User: The target is riboflavin kinase from Alphaproteobacteria.

Target sequence: MARQIITGTLFTGVGQATGFTRMDWAREAFQARVGIDPFPGTVNLRIDDEEAQAGWVRVRASAGIVIQPPRSDWCNARCYRARIAGSIEAAIVLPEIGGYPKDQVELIAPVGVRAALGIADGDRVSIEVEIDD

Starting nanobody sequence: QVQLVESGGGLVQAGGSLRLSCAASGSTLSTYITGWYRQAPGKQRDFLAVIYSPDNIDYADSVKGRFTISRDNAKNTAYLQMNSLKVEDTAVYYCAAFPSGSLFPVYWGQGTQVTVSS

In silico complex, binder last:
């Protein structure tokens, strides 16, 4: 098992996250598959530099853990276990749809990360991502 | 929830052009990531183009330089301008909208047929 470090800039996504992390099926799937009962919403990192982008390519090349939603018209999510800022157990959630932003890393966590770390949009955040060797 | 309806498909000769429209209702399209996709018979649905914001657009390599995505916020409508059409561009074309920071929902139109004749 290898780990990939990625550093990005915290931002708030366009279109605002909905309440899907509050859905019973989603919470059960995230708990069962990645061990996270998500705090409502997601954490978004912009990755702007070449090293972070290369790291993200390596993560996406890994198989990850696929979650298939109960609706046939929804896309799957590919998940990777991660740790935010060396302390918060989290998971990357990557929607499996072409055209999802290549410079965005989206995570679920069991706590509100902004409050827990005392950070805000524009702050740099590092994550350590589990990947296959 | 956003509802999407594509129009502008039809029969066109190779080398010709078409402009597809994707009219949105129920929500403001500019709050979504908006994209165009196509599916030929017996094939998977392929990504073509996506607009994240007016200055942030991406294309599949197969259509770069020939296709242009745009969005008119006043009309709540996205467009796909298709130039230099080839027979292999024949497919059902779909627009899609998905919110940034939402993991599962993708809202699809019903599709519009484009047929390129030699």
């Amino acid at each position: 098992m290898a780990r990939q470090i990625i550093t990005g800039t915290l931002f708030t996504g366009v279109g605002q996250a909905t309440g899907f992390t509050r859905m019973d099926w989603a919470r059960e799937a995230f708990q069962a598959r990645v061990g996270i009962d998500p705090f409502p919403g997601t954490v978004n990192l912009r990755i702007d530099d070449e090293e972070a982008q290369a790291g993200w390519v390596r993560v996406r090349a890994s198989a990850g853990i696929v979650i298939q939603p109960p609706r046939s018209d929804w896309c799957n999510a590919r998940c990777y276990r991660a740790r935010i800022a060396g302390s918060i157990e989290a998971a990357i959630v990557l929607p499996e749809i072409g055209g999802y932003p290549k410079d965005q890393v989206e995570l679920i966590a069991p706590v509100g990360v902004r409050a827990a770390l005392g950070i805000a949009d524009g702050d740099r955040v590092s994550i350590e991502v589990e990947i296959d060797d | 929830q956003v509802q999407l309806v594509e129009s502008g498909g039809g029969l066109v000769q190779a080398g010709g052009s078409l402009r597809l429209s994707c009219a949105a209702s129920g929500s403001t399209l500019s709050t979504y990531i908006t994209g165009w996709y196509r599916q030929a018979p017996g094939k998977q649905r392929d990504f073509l183009a996506v607009i994240y914001s007016p200055d942030n657009i991406d294309y599949a390599d197969s259509v770069k330089g020939r296709f242009t995505i745009s969005r008119d916020n006043a009309k709540n409508t996205a467009y796909l301008q298709m130039n230099s059409l080839k027979v292999e561009d024949t497919a059902v074309y779909y627009c899609a909208a998905f919110p940034s920071g939402s993991l599962f929902p993708v809202y699809w139109g019903q599709g519009t047929q484009v047929t390129v004749s030699s």

Advisor: All structures and binding outcomes here are computed predictions, not measurements.

User: Is it correct that a binder with serine in place of Thr31 and isoleucine in place of Asp58 outperforms the starting sequence, numbering each chain sequentially?

Advisor: Incorrect; it is predicted to underperform badly. In CDR1, Thr31 only grazes target Gly15, while Asp58 in CDR2 forms a salt bridge with target Lys102. Isoleucine cannot pair with that charge, which may contribute, but the variant has no reliable pose to inspect.

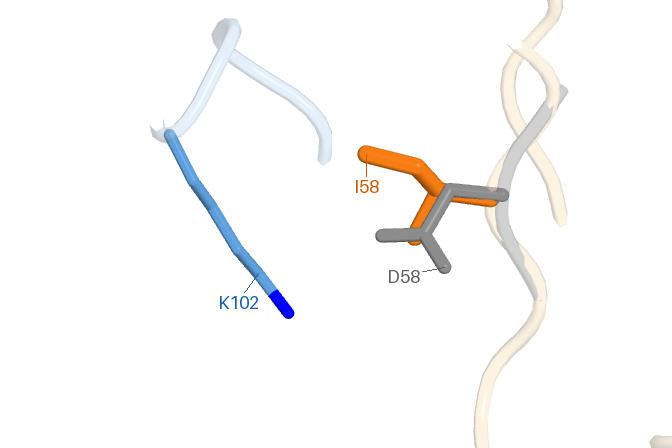
Isoleucine (orange) in place of binder Asp58 (gray) is overlaid on the parent pose near target Lys102 (blue). Here and below, any dashes link polar atoms that lie close in one sampled model; the text counts only contacts that most of the models share.

User: Are tyrosine in place of Thr31, glutamine in place of Ile33 and phenylalanine in place of Tyr52 a gain or a loss?

Advisor: A large predicted loss. Binder Ile33 and Tyr52 originally rest against target Pro101, and Tyr52 hydrogen-bonds to the target's Gly99 backbone. Glutamine adds polarity and phenylalanine lacks the hydroxyl, but with no dependable pose, the cause stays open.

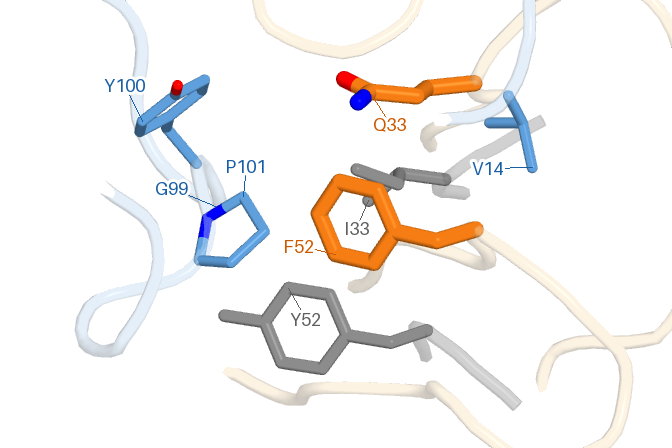
Phenylalanine in place of binder Tyr52 and glutamine in place of Ile33 appear with target Gly99 and Pro101.

User: Any binding benefit from methionine in place of Gly101, leucine in place of Phe104 and histidine in place of Val106?

Advisor: No real benefit or harm is predicted, so the parent sequence stays. Its CDR3 residue Phe104 fills a hydrophobic target pocket that includes Phe20, Trp25, Phe30 and Pro69. The variant sits differently: Met101, replacing a glycine with only glancing contacts, takes over much of that pocket, perhaps compensating as Leu104 moves to target Phe11 and Asn44. Binder position 106 leaves target Cys75 and Ile97 to hydrogen-bond with the Gly99 backbone.

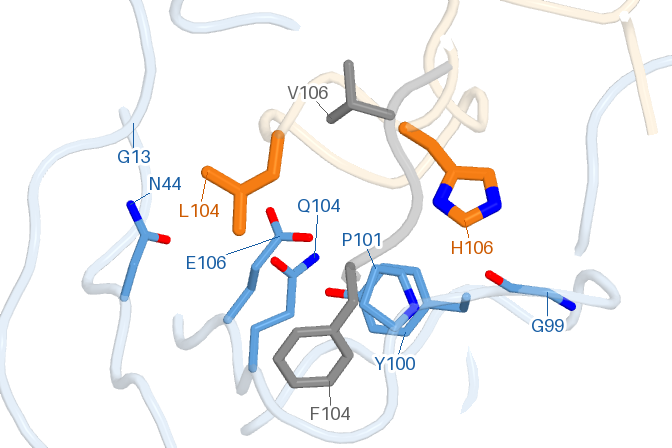
Leucine in place of binder Phe104 and histidine in place of Val106 appear near target Asn44 and Gly99, with the parent overlaid on the new pose.

User: How does the binder fare with tryptophan in place of Thr31, methionine in place of Phe104 and aspartate in place of Val106?

Advisor: It fares far worse in the prediction, with no convincing placement. Plausibly, the pocket misses its aromatic ring, and aspartate suits target Cys75 and Ile97 less than valine does. The tryptophan's effect cannot be separated out.

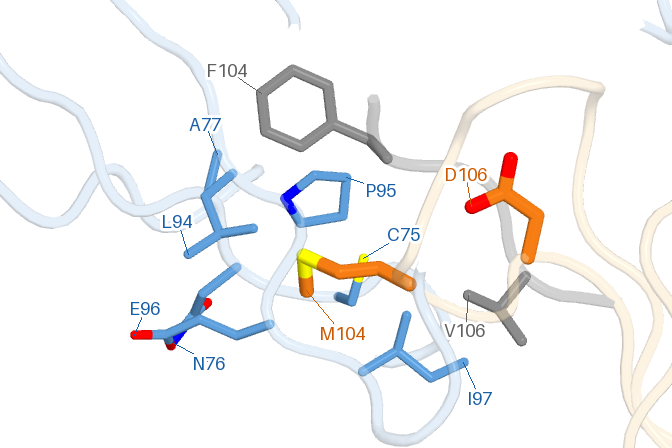
Methionine in place of binder Phe104 and aspartate in place of Val106 are overlaid on the parent pose near target Cys75 and Ile97.

User: What is the expected outcome of leucine in place of Ile33, tyrosine in place of Phe98 and leucine in place of Phe104?

Advisor: Much weaker binding is expected, and the pose is unresolved. Binder Ile33 and Phe98 originally contact target Pro101 and Ile97, respectively. This time Leu104 comes without a methionine to fill the pocket, which may matter, though the other changes could also hurt.

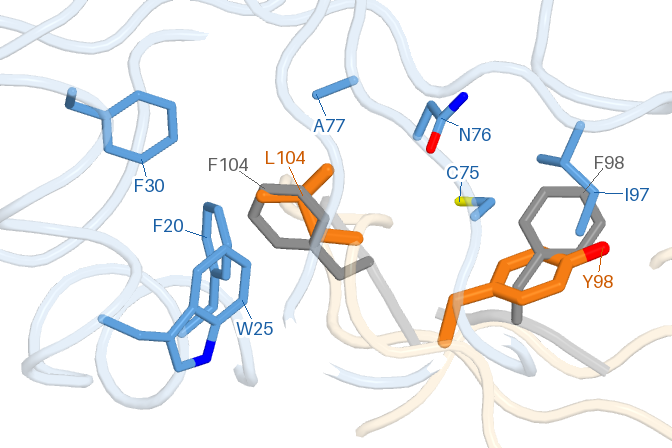
Leucine in place of binder Phe104 and tyrosine in place of Phe98 appear with target Phe20, Trp25 and Ile97.

User: True or false: lysine in place of Thr31 and arginine in place of Tyr52 would cost some binding.

Advisor: True; the predicted loss is large, with no trustworthy pose. Arginine replaces the ring lying against target Pro101, and its positive charge may be unwelcome near target Lys102. The binder's new lysine could also contribute.

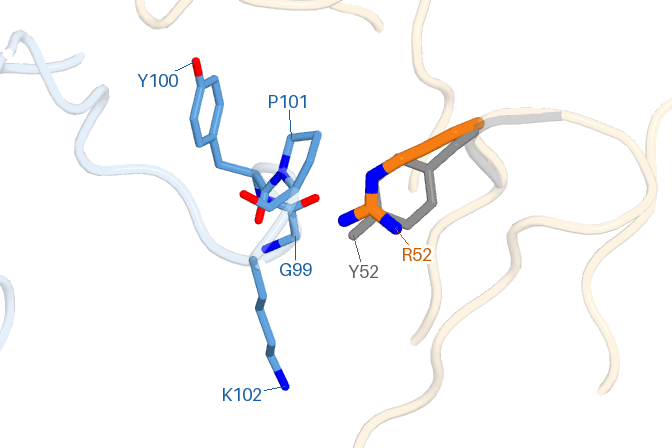
Arginine in place of binder Tyr52 is overlaid on the parent pose near target Pro101 and Lys102.

User: Is it correct that glycine in place of Ile33, tyrosine in place of Asp58 and proline in place of Ser100 outperform the parent sequence?

Advisor: Incorrect; predicted binding is far poorer, and no clear pose emerges. The changes remove a side chain touching target Pro101 and the charge pairing with Lys102, while proline constrains CDR3 beside target Val14. Any of these could be responsible.

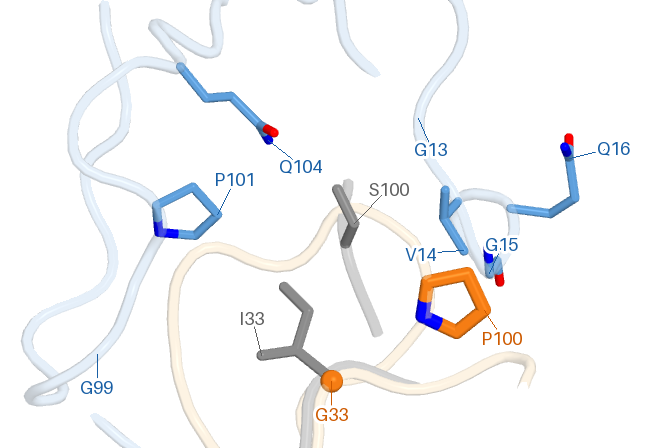
Proline in place of binder Ser100 and glycine in place of Ile33 are overlaid on the parent pose near target Val14 and Pro101.

User: Are glutamine in place of Val50, tyrosine in place of Leu103 and alanine in place of Phe104 a gain or a loss?

Advisor: A heavy predicted loss, without a settled pose. Binder Val50 originally meets target Gly99, and Leu103 meets target Phe20 and Val93. Both become larger and more polar, while alanine is probably too small for the hydrophobic pocket.

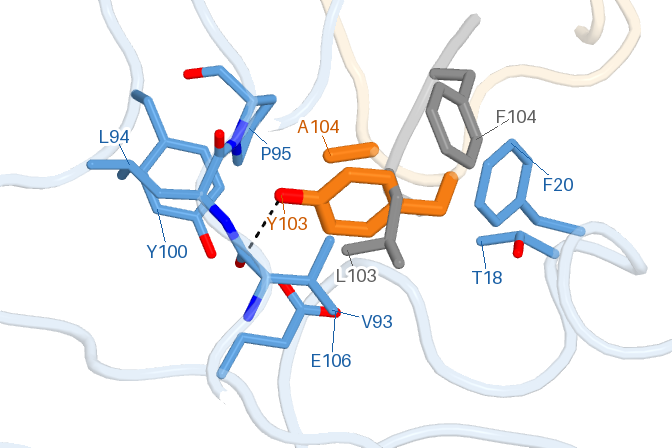
Tyrosine in place of binder Leu103 and alanine in place of Phe104 appear with target Phe20 and Val93.

User: Any benefit from proline in place of Thr31, phenylalanine in place of Val50 and arginine in place of Leu103?

Advisor: None; together they are a serious predicted liability. Phenylalanine may crowd target Gly99, and arginine brings length and charge toward target Phe20 and Val93, but the modelled complex is too uncertain to confirm either explanation.

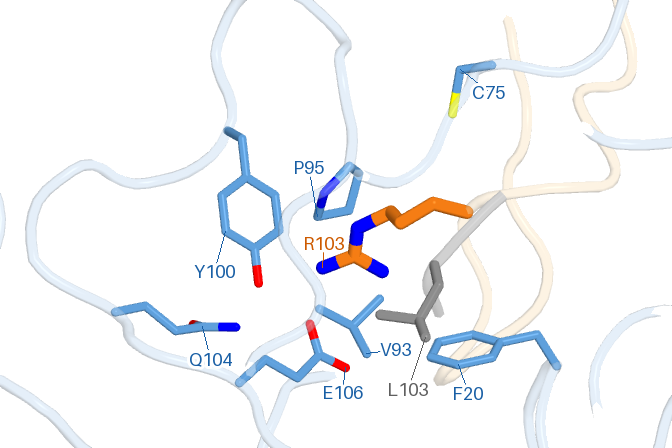
Arginine in place of binder Leu103 appears with target Phe20, Val93 and Glu106.

User: How does the binder fare with isoleucine in place of Tyr52 and alanine in place of Leu103?

Advisor: It fares far better in the prediction and becomes the parent sequence. Binder Ile52 still meets target Pro101 but gives up the Gly99 hydrogen bond, and Ala103 only brushes target Phe20 and Val93. Elsewhere, binder Thr31 gains a backbone hydrogen bond to target Gly15, binder Pro99 settles against that glycine, and Ser100 bonds through its backbone to target Tyr100. Smaller side chains may let the loops seat better, though neither change is tested alone.

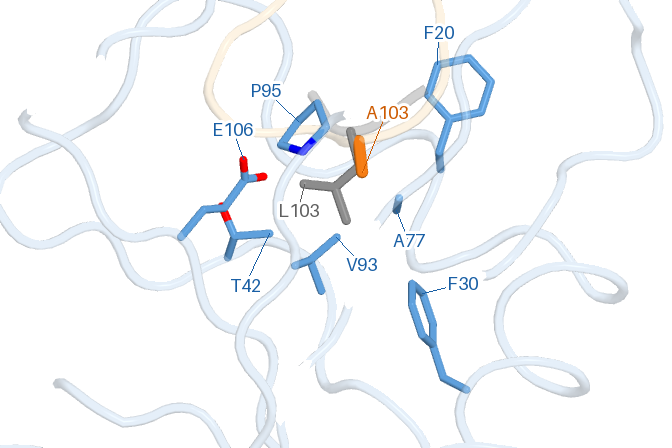
Alanine in place of binder Leu103 appears with target Phe20, Val93 and Pro95.

User: What is the expected outcome of proline in place of Ile33, isoleucine in place of Phe104 and methionine in place of Tyr107?

Advisor: Sharply diminished binding is expected, with no credible pose. Binder Tyr107 has no consistent target contact, so likelier causes are removing the ring from the pocket or putting proline in the binder's backbone beside target Pro101.

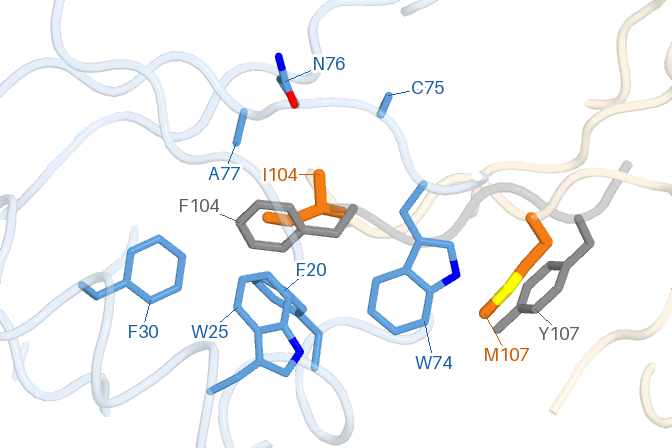
Isoleucine in place of binder Phe104 and methionine in place of Tyr107 appear with target Trp25, Phe30 and Trp74.

User: True or false: alanine in place of Pro99 and threonine in place of Ser100 would cost some binding.

Advisor: False; predicted binding is about the same, and the parent sequence stays. Binder Ala99 keeps proline's contact with target Gly15, and Thr100 keeps serine's hydrogen bonds to target Val14. Binder Gly101 switches its backbone bond from target Thr42 to Glu106, while binder Ser102 loses its bond to that glutamate, apparently an even trade overall.

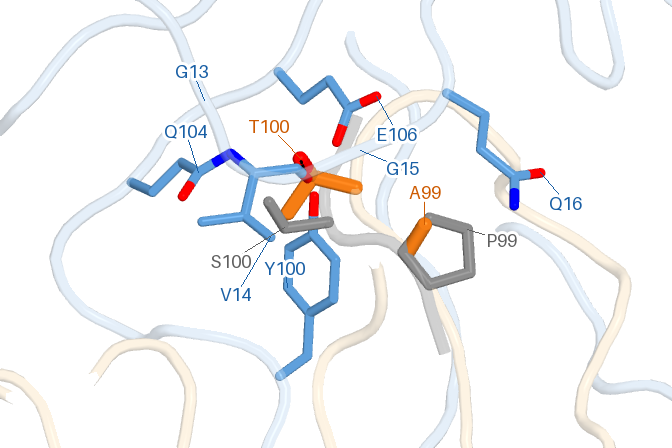
Threonine in place of binder Ser100 and alanine in place of Pro99 appear with target Val14, Gly15 and Glu106.

User: Is it correct that isoleucine in place of Val50 and leucine in place of Pro99 outperform the parent sequence?

Advisor: Incorrect; the variant is predicted to underperform. The two positions still touch target Gly99 and Gly15, respectively. Despite some new bonds from CDR3, binder Thr31 loses its bond to target Gly15, Asp58 its salt bridge, and Ser100 a bond to target Val14. The extra bulk may nudge the binder out of position.

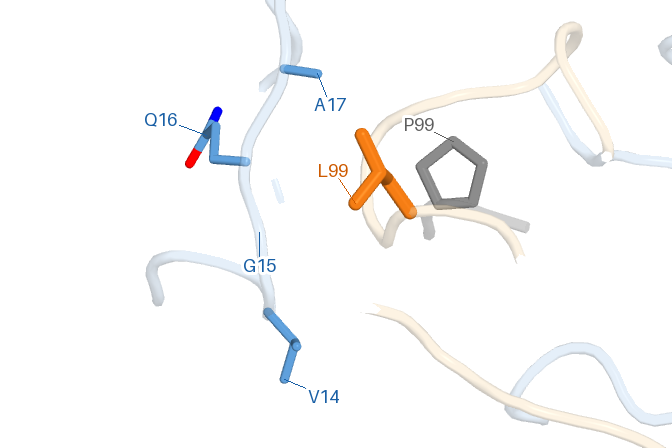
Leucine in place of binder Pro99 appears with target Val14, Gly15 and Gln16.

User: Are alanine in place of Ile33, tyrosine in place of Phe98 and threonine in place of Ser100 a gain or a loss?

Advisor: A large predicted loss, leaving the pose uncertain. Threonine is tolerated alongside Ala99, so suspicion falls on the shortened side chain facing target Pro101, or the hydroxyl added to the ring contacting target Ile97 and Tyr100.

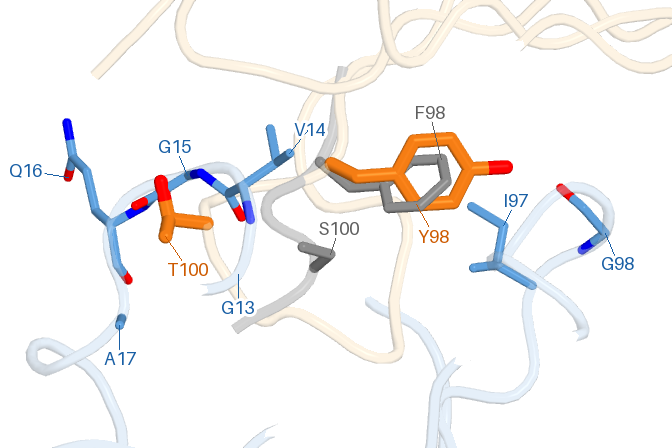
Threonine in place of binder Ser100 and tyrosine in place of Phe98 are overlaid on the parent pose near target Val14 and Ile97.

User: Any benefit from alanine in place of Pro99, threonine in place of Ser100 and arginine in place of Pro105?

Advisor: Yes, a predicted benefit, and this becomes the parent sequence. The first two changes are neutral as a pair, which points to arginine, at least in their company. It lies against target Trp74 just as proline does, so that contact does not explain the gain. Binder Ala99 now only skims target Gln16, and Thr100 leaves target Val14 to rest against Tyr100, Pro101 and Gln104.

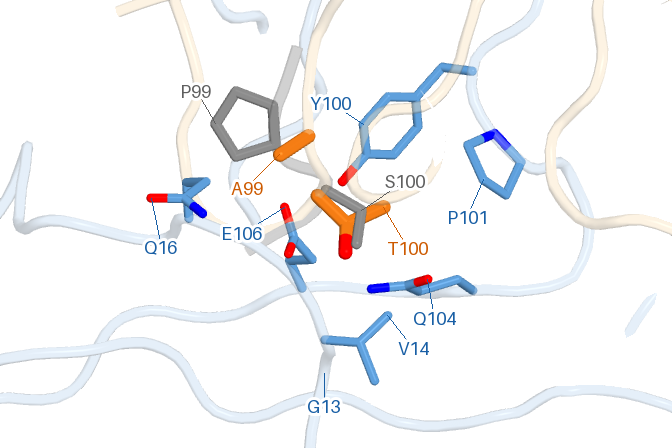
Threonine in place of binder Ser100 and alanine in place of Pro99 appear with target Gln16, Tyr100 and Gln104.

User: How does the binder fare with isoleucine in place of Thr28, aspartate in place of Tyr32 and threonine in place of Ile52?

Advisor: It fares better in the prediction, and all three changes carry forward. Binder position 28 still has no lasting contact, position 32 shifts from target Gln16 to Val14, and Thr52 scarcely reaches target Pro101. Binder Ala99 gains contact with target Val14, while Thr100 trades target Tyr100 for Phe11 and Gly13. A closer fit along that stretch may explain the gain.

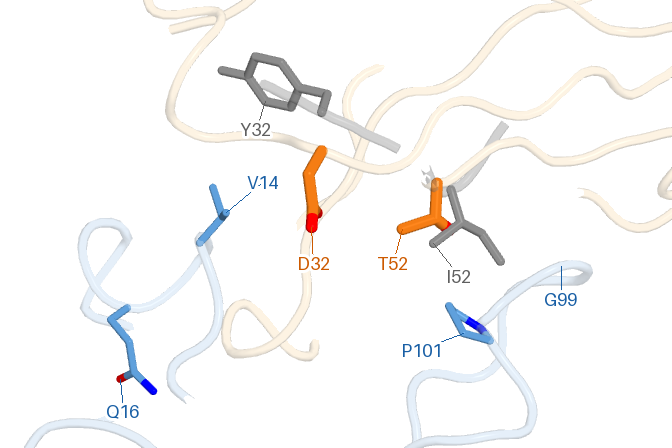
Threonine in place of binder Ile52 and aspartate in place of Tyr32 appear with target Val14, Gln16 and Pro101.

User: What is the expected outcome of valine in place of Ser102 and lysine in place of Ala103?

Advisor: Greatly diminished binding is expected. Binder Lys103 keeps alanine's contact with target Phe20 and adds a salt bridge to Glu106 and a hydrogen bond to Tyr100. However, binder Val102 loses serine's contact with target Thr18, and binder Ala99 and Thr100 lose theirs with target Val14, Phe11 and Gly13. Accommodating lysine may displace the loop at a cost its new bonds cannot repay.

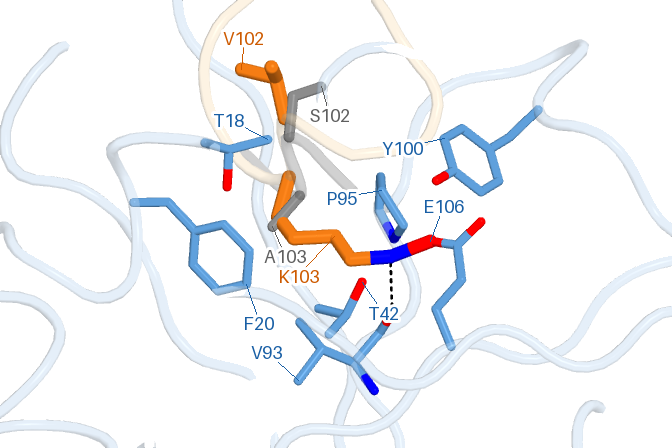
Lysine in place of binder Ala103 and valine in place of Ser102 appear with target Thr18, Tyr100 and Glu106.

User: Which design is best overall, and what does this target want from a binder?

Advisor: The best carries Ile28, Asp32, Thr52, Ala99, Thr100, Ala103 and Arg105, and is predicted to bind far better than the start.

Final sequence: QVQLVESGGGLVQAGGSLRLSCAASGSILSTDITGWYRQAPGKQRDFLAVITSPDNIDYADSVKGRFTISRDNAKNTAYLQMNSLKVEDTAVYYCAAFATGSAFRVYWGQGTQVTVSS

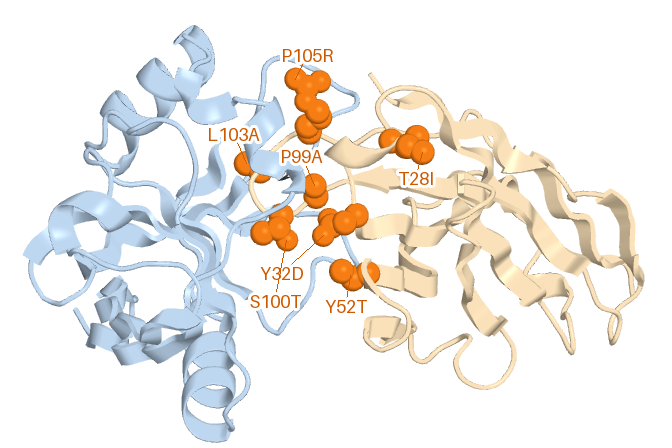
The final complex shows the target in pale blue and the binder in pale orange, with changed side chains as orange spheres.

The predictions favor a large hydrophobic anchor, binder Phe104, in the target pocket around Phe20, Trp25 and Phe30, with a backbone bond to Cys75. Before it, they favor small residues at binder positions 99 to 103, which lie along the target and offer backbone bonds to its Gly15 and Glu106.

The target loop from Ile97 to Pro101 is covered by the binder's aliphatic Ile33, Val50 and Val106 and aromatic Phe98, together with framework Tyr37, Phe47 and Trp108. Binder Asp58 supplies a negative charge for target Lys102. Arginine is favored at binder position 105, and position 52 needs no aromatic ring.

The predictions discourage leaving the pocket unfilled, placing long or bulky residues at binder position 103, enlarging Val50, and replacing Ile33, Asp58 or Phe98. Each of these warnings rests on combined changes, so the part played by any one position remains an inference.